Shaping a minibinder against a dihydroneopterin aldolase/epimerase domain

How does a small protein hold on to a surface that is part charged, part oily and part bare backbone? The site considered here, on the dihydroneopterin aldolase/epimerase domain-containing protein of Salinispira pacifica, mixes acidic, basic and aromatic side chains across helices and loops. Any polar group that a binder covers gives up water and needs a new partner in return.

The target sequence: MPDISVYSDLSRGFLTFGPGFAGGEGEGMMIMTVGFQGLKISCIIGILEHERLTAQDIFCDLQVDIDVSPGAGISEEARSSRGSSPSEYARTENTAAEHTSDELSSTLDYRGLAEFAANFAVQGKYGLLENLAEDMISALQQRHPRIRSGMLEIRKPHAIADAEAALIRVKW

The starting binder, 63 residues long: MQVTVRPDNAEKGLYSVMFEDDDGEPVAMGVDYDNAEFSGEVSEENKKIILKRVKEFIEEAEQ

All structures and binding outcomes here are computed predictions, with nothing measured in the lab. The starting binder has no reliably placed position on the target. Each variant is built on the best design so far, called the template, and compared with it. Every change is in the binder.

1. Does predicted binding survive M18I intact? Result: No, it weakens. The change puts a branched side chain in place of a flexible methionine on the binder's second strand. Neither version docks convincingly, so contacts cannot explain the loss. The starting design remains the template.

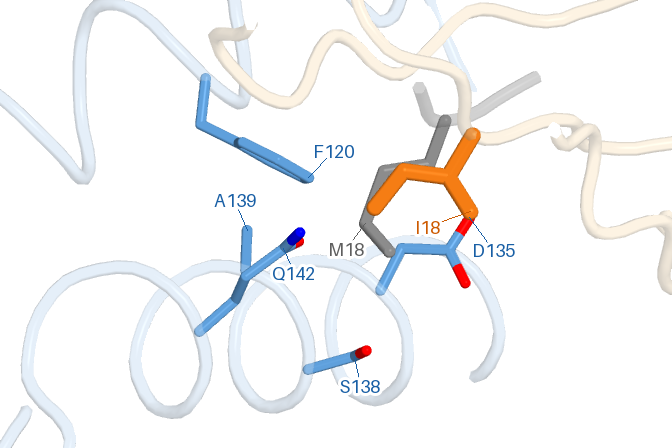
M18I near target F120, D135, S138, A139 and Q142, with the old side chain gray, the new one orange and target residues blue. Here and below, any dashes link polar atoms that lie close in one sampled model; only those that persist from model to model count as bonds in the text.

2. What's D8H likely to do to binding? Result: Likely enhance it greatly. With aspartate at this first-strand position, the binder has no settled placement. Histidine hydrogen-bonds to target R52 and the backbone of K125, and rests against R52, Y126 and G127. A side chain that can donate a hydrogen bond plausibly suits this loop better than a carboxylate. D8H is carried forward.

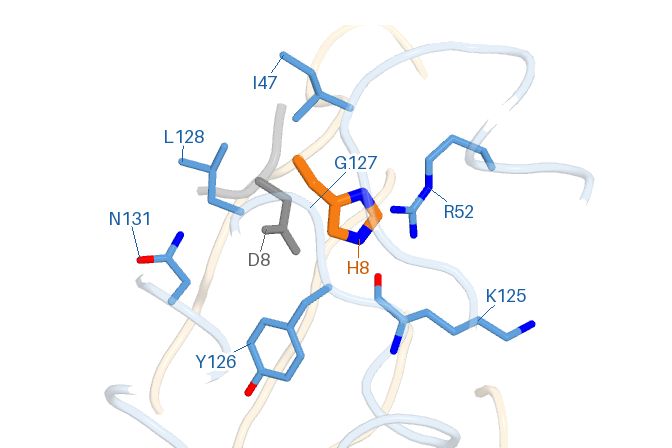
D8H among target R52, K125, Y126 and G127.

3. Is the variant with E20I and M29R predicted to bind better than the template, worse, or the same? Result: Better. On the second strand, E20 has no lasting target contact, and I20 only grazes target Q142. On the third, R29 brushes target Q123 and G124 just as methionine does. These faint contacts do not explain the gain, and neither change can take the credit alone. Both join the template.

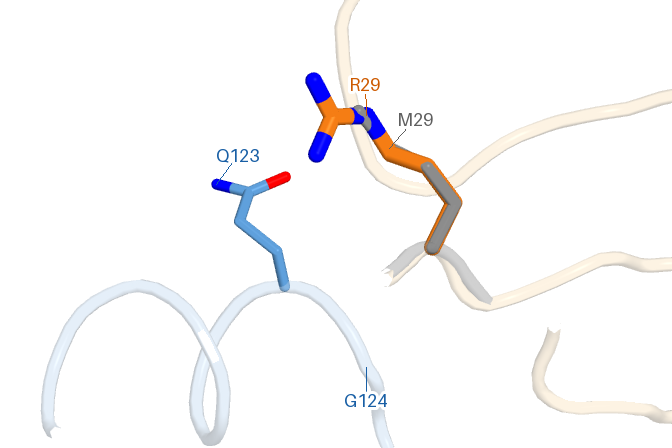
M29R beside target Q123 and G124.

4. Does E25Q improve the modelled fit to the target? Result: No, predicted binding worsens sharply. E25, on the binder's third strand, forms a salt bridge with target R143. Glutamine keeps no steady contact, and the hydrogen bond from binder H8 to target R52 also disappears. Since the two side chains are similar in size, the negative charge is probably what matters. E25 stays.

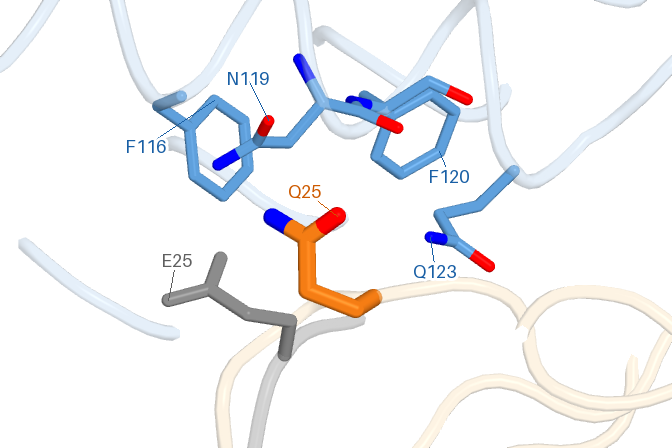
E25Q, with the old binder laid onto the new pose, near target F116, N119, F120 and Q123.

5. Is the variant with S16L and R29K expected to bind less well than the template? Result: Yes, far less well. In the template, second-strand S16 hydrogen-bonds to the backbone of target G124 and K125 and touches Y126, while binder R29 only skims the target. The variant has no dependable docking position. Losing the serine hydroxyl is a plausible cause, but this pair cannot separate the changes. Neither is kept.

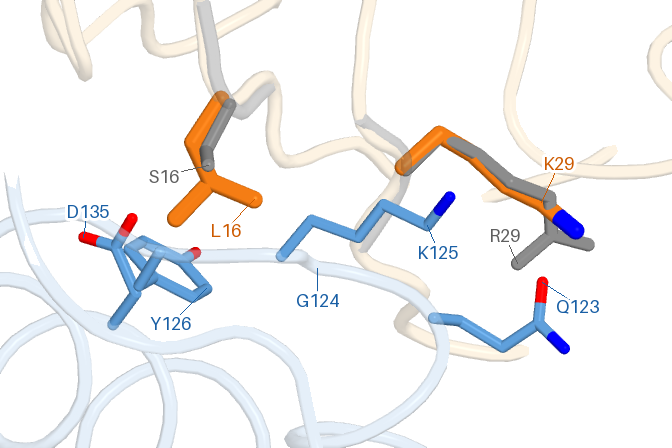
S16L and R29K, laid onto the template's pose, near target Q123, G124, K125, Y126 and D135.

6. Is it true that M18R makes for poorer predicted binding? Result: Yes, much poorer. In the template, binder M18 lies against target F120, D135, S138 and A139. With arginine, no convincing complex forms, despite the nearby acid. Taken with M18I, this suggests a spot suited to an unbranched, nonpolar side chain. Methionine stays.

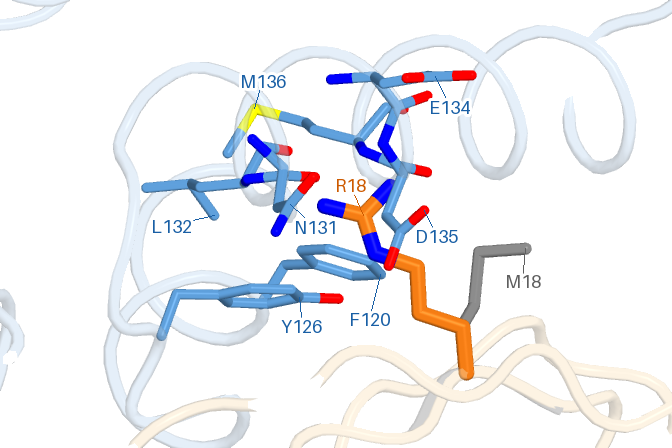
M18R, laid onto the template's pose, near target F120, Y126, N131, E134 and D135.

7. Does predicted binding come through H8N intact? Result: Yes, and it improves. Asparagine gives up histidine's hydrogen bond to target R52 but still nestles against R52, Y126 and G127. It keeps the backbone bond to K125 and adds one to G127, while binder L14 now leans on target R52. A compact, neutral amide seems to match this loop's backbone better than either a ring or an acid. N8 enters the template.

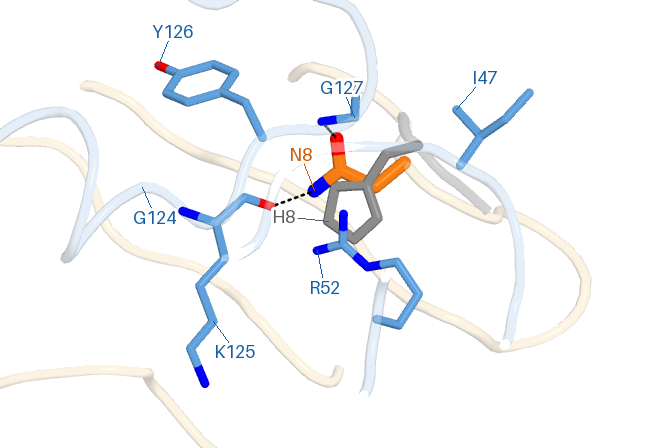
H8N among target R52, K125, Y126 and G127.

8. What are L14I and V27F likely to do to binding? Result: Likely nothing much. On the second strand, I14 loosens leucine's contact with target R52. On the third, F27 stays as marginal to target F120 as valine. Binder I20, G24 and P26 pick up contacts with target Q142, while binder M18 loses S138 and A139. Gains and losses may cancel, and the template stands.

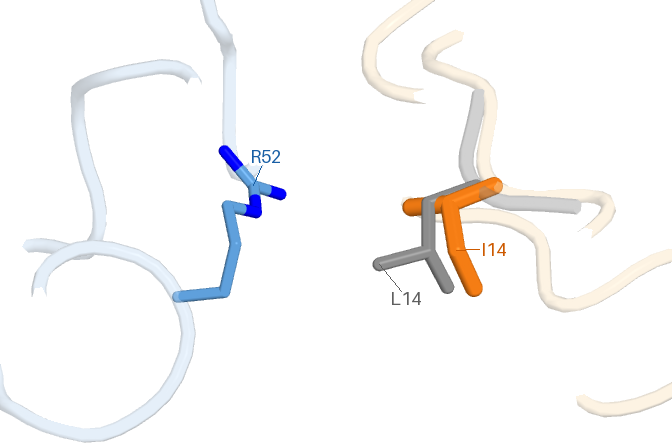
L14I beside target R52.

9. Is S16L by itself predicted to be better than the template, worse, or the same? Result: Far worse. Leucine still touches target Y126, but serine's hydrogen bonds to the G124 and K125 backbone are gone. Binder R6 loses its packing against target Y126 and D135, and binder N8 leaves R52. New contacts elsewhere do not compensate. The small hydroxyl apparently matters more than extra oily surface, so S16 stays.

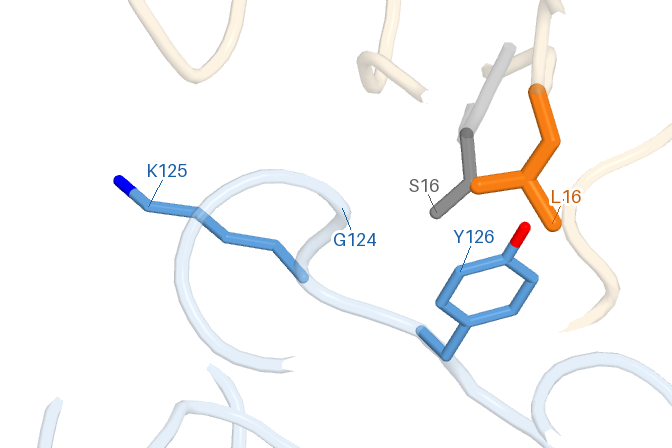
S16L against target G124, K125 and Y126.

10. Does R6H make the modelled interface more complementary? Result: No, predicted binding is essentially unchanged. R6, on the binder's first strand, lies along target Y126, N131 and D135 and forms salt bridges with E134 and D135. Histidine keeps Y126 and N131 and hydrogen-bonds to D135, though binder M18 slips off target A139. Packing plus a polar link seems sufficient here. The template keeps R6.

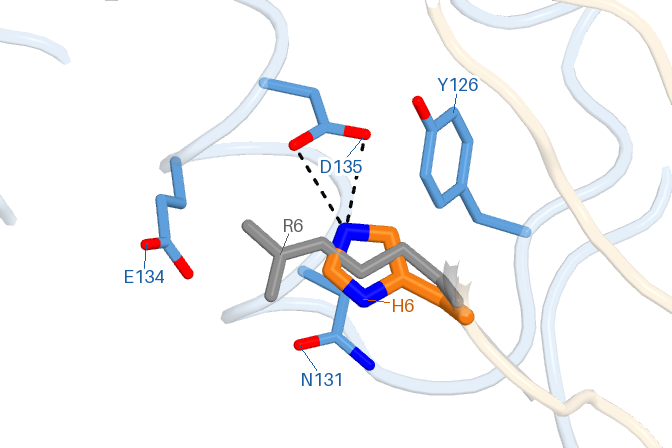
R6H among target Y126, N131, E134 and D135.

11. Should the variant with E25F and R29N bind less well than the template? Result: Yes, far less well in the prediction. Phenylalanine cannot reproduce E25's salt bridge to target R143, and asparagine replaces an arginine that hardly meets the target. The binder no longer finds a reliable position. This fits the loss seen with E25Q, although R29N may contribute. Both changes are dropped.

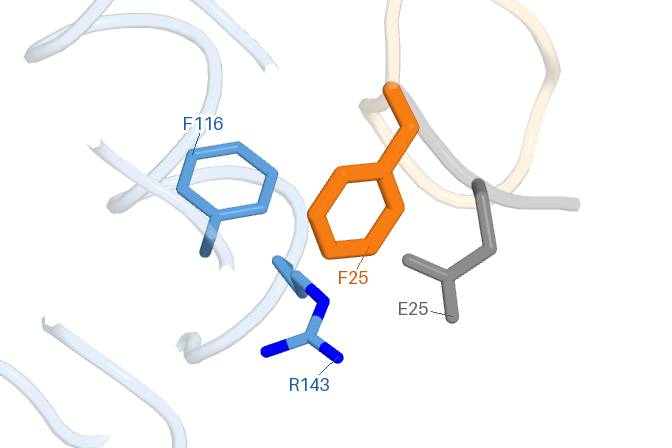
E25F, laid onto the template's pose, near target F116 and R143.

12. Would it be fair to expect weaker binding from S39N? Result: No, predicted binding is comparable. S39, in a binder loop, hydrogen-bonds to the backbone of target Q123 and rests on K125. Asparagine does the same and also reaches the V122 backbone, while binder R29 gains a hydrogen bond to target Q123. Either small polar residue appears to serve, and the template keeps serine.

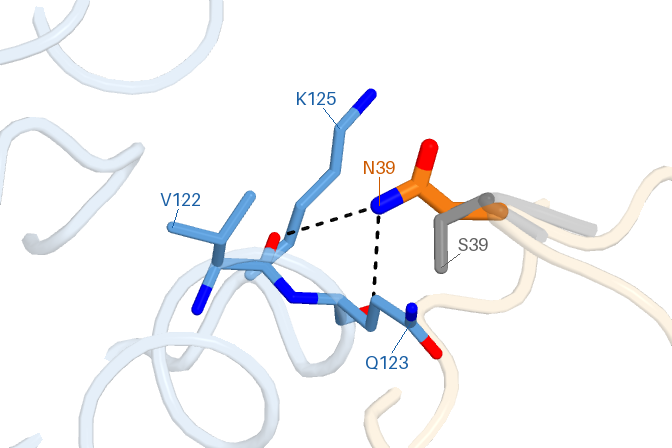
S39N beside target V122, Q123 and K125.

13. Does predicted binding withstand R6M and S39A together? Result: No, it weakens greatly. Binder R6's salt bridges to target E134 and D135 vanish, as does binder S39's bond to the Q123 backbone. Neither replacement holds a steady contact, the binder shifts, and its M18 loses target S138 and A139. Each position accepts a polar substitute, so lost hydrogen bonding is a reasonable suspect, though the blame cannot be divided. The template is unchanged.

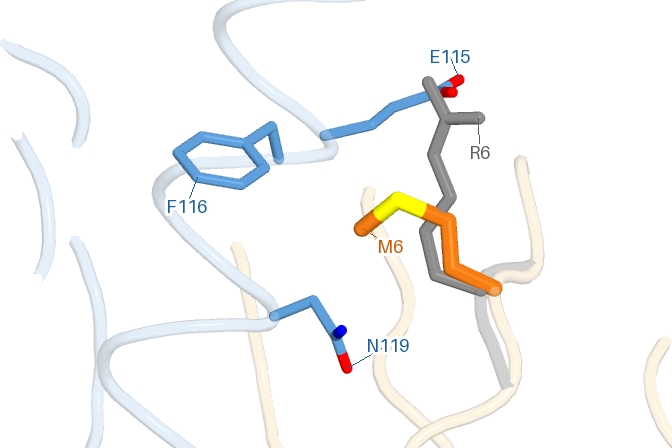
R6M, with the old binder laid onto the new pose, near target E115, F116 and N119.

14. What effect are E25K and G30L likely to have on binding? Result: Likely a large drop. Lysine puts a positive charge beside target R143 and scarcely touches it, ending the salt bridge. G30, on the binder's third strand, makes a backbone-to-backbone hydrogen bond with target Q123; leucine instead sits against K125. Binder R6 and N8 both lose target Y126, and N8 loses R52. Charge reversal, added bulk or both could be responsible. Neither change is kept.

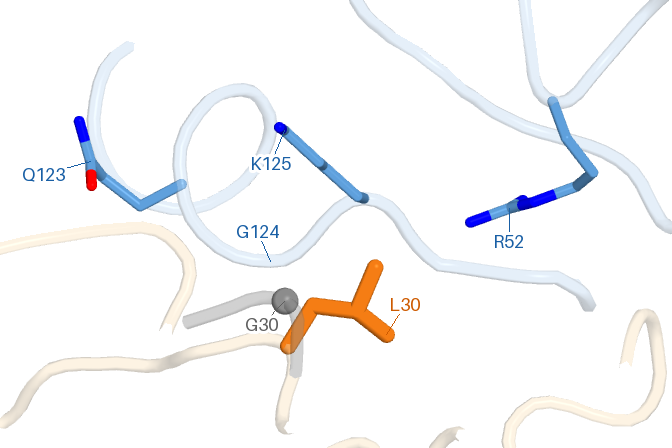
G30L near target R52, Q123, G124 and K125.

15. Does S16R come out better, worse, or the same for predicted binding? Result: Much worse. Arginine touches target Y126, hydrogen-bonds to N131 and forms a salt bridge with D135, but abandons the G124 and K125 backbone. Binder R6 meanwhile loses its packing on Y126, N131 and D135. The new arginine seems to compete for partners already in use, and gains at binder N9 and R29 do not make up for it. S16 stays.

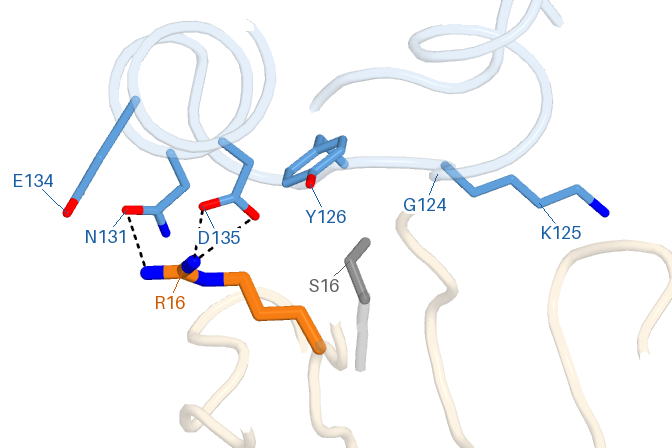
S16R among target G124, K125, Y126, N131 and D135.

16. Does S16W improve the modelled fit at the interface? Result: No, predicted binding falls steeply. Where serine bonds to the backbone of target G124 and K125, tryptophan leaves the binder without a credible placement. Oily, charged and aromatic replacements all do badly here, which suggests room only for a small polar group. The template is retained.

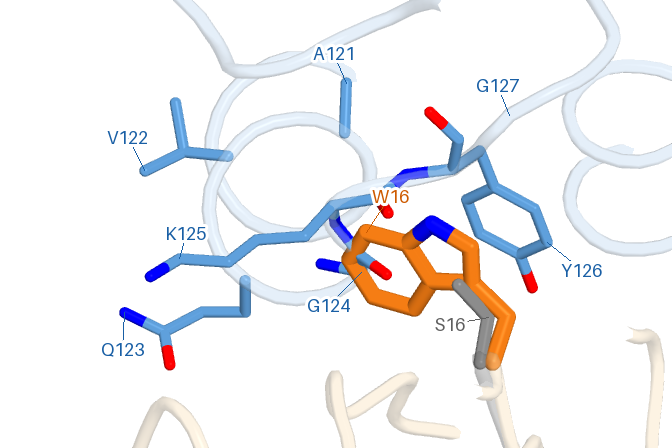
S16W, laid onto the template's pose, near target G124, K125, Y126 and G127.

17. Is the T4N variant predicted to bind less well than the template? Result: No, about as well. T4, on the binder's first strand, only brushes target D135, whereas asparagine hydrogen-bonds to it. That acid already pairs with binder R6, so another partner may add little. The template keeps threonine.

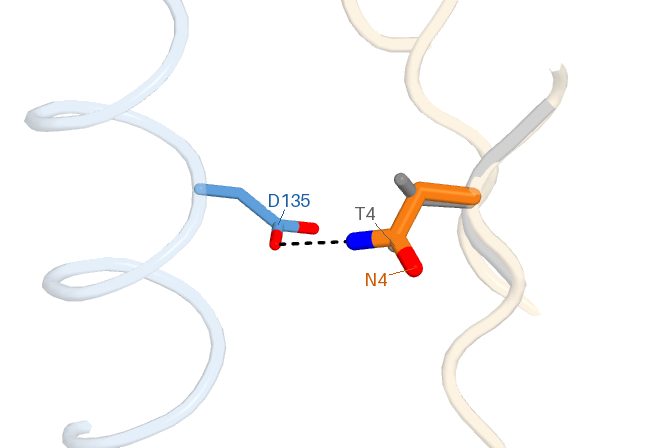
T4N beside target D135.

18. Is it true that R29Q with G40F gives poorer predicted binding? Result: Yes, far poorer. Binder R29 and the loop residue G40 both sit at the fringe of target Q123, with R29 also grazing G124. The variant has no trustworthy docking position, and such light contacts do not explain why. Phenylalanine might crowd the target or distort the binder's loop, but R29Q cannot be ruled out. Both are set aside.

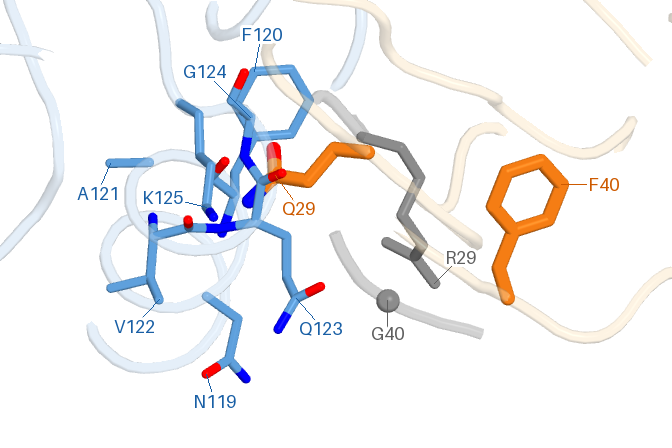
R29Q and G40F, laid onto the template's pose, near target F120, V122, Q123, G124 and K125.

19. Does predicted binding survive K12L intact? Result: Yes, intact, with no clear gain. K12, in a binder loop, makes only glancing contact with target E49. Leucine packs against that residue, and binder N9 gains a hydrogen bond to the backbone of target I47. This edge of the interface appears tolerant, and the template keeps lysine.

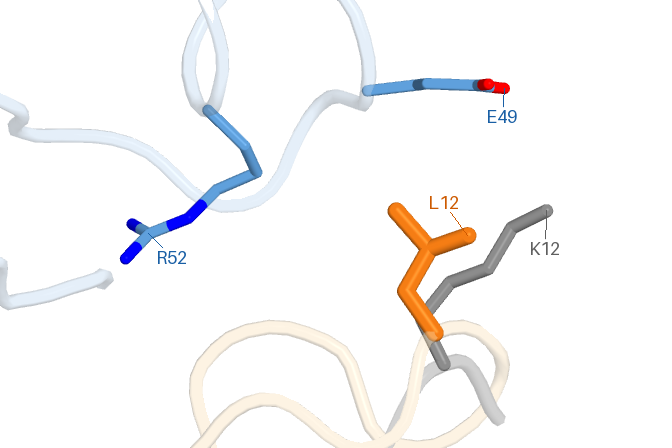
K12L near target E49 and R52.

The best design overall is variant 7, which differs from the start by D8N, E20I and M29R. Its predicted binding is far better than that of the starting design, and its interface is modelled with confidence.

The final sequence: MQVTVRPNNAEKGLYSVMFIDDDGEPVARGVDYDNAEFSGEVSEENKKIILKRVKEFIEEAEQ

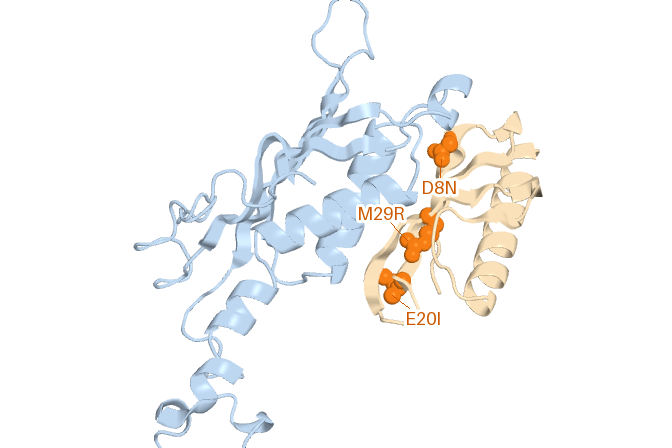
The whole final complex, with the target pale blue, the binder pale orange and the side chains that differ from the start shown as orange spheres.

What does this target want from a binder? Above all, the predictions favor hydrogen bonds to the target's backbone from Q123 to G127. That means a neutral polar residue at binder position 8, preferably asparagine, a small serine at 16, and serine or asparagine at 39. Binder G30 adds a backbone bond of its own.

On the target's helices, the predictions favor glutamate at binder position 25 to pair with R143, and arginine or histidine at 6 to meet Y126 and D135. Position 18 does best with a flexible, nonpolar methionine against target F120 and A139. Binder L14 on target R52, P26 on A139 and R143, and A28 on F120 and Y126 complete the packing. I20 and R29 help as a pair, for reasons their contacts leave unclear.

The predictions argue against aspartate at binder position 8, larger side chains at 16, branching or charge at 18, and removing the acid at 25. Bulk at 30 or 40 and the loss of polar groups at 6 and 39 are also suspect, though these appear only in paired changes. Extra contacts at 4, 12 and 39 bring no predicted gain, so the priority is to preserve the close fit to the target's loop and the salt bridge to its R143.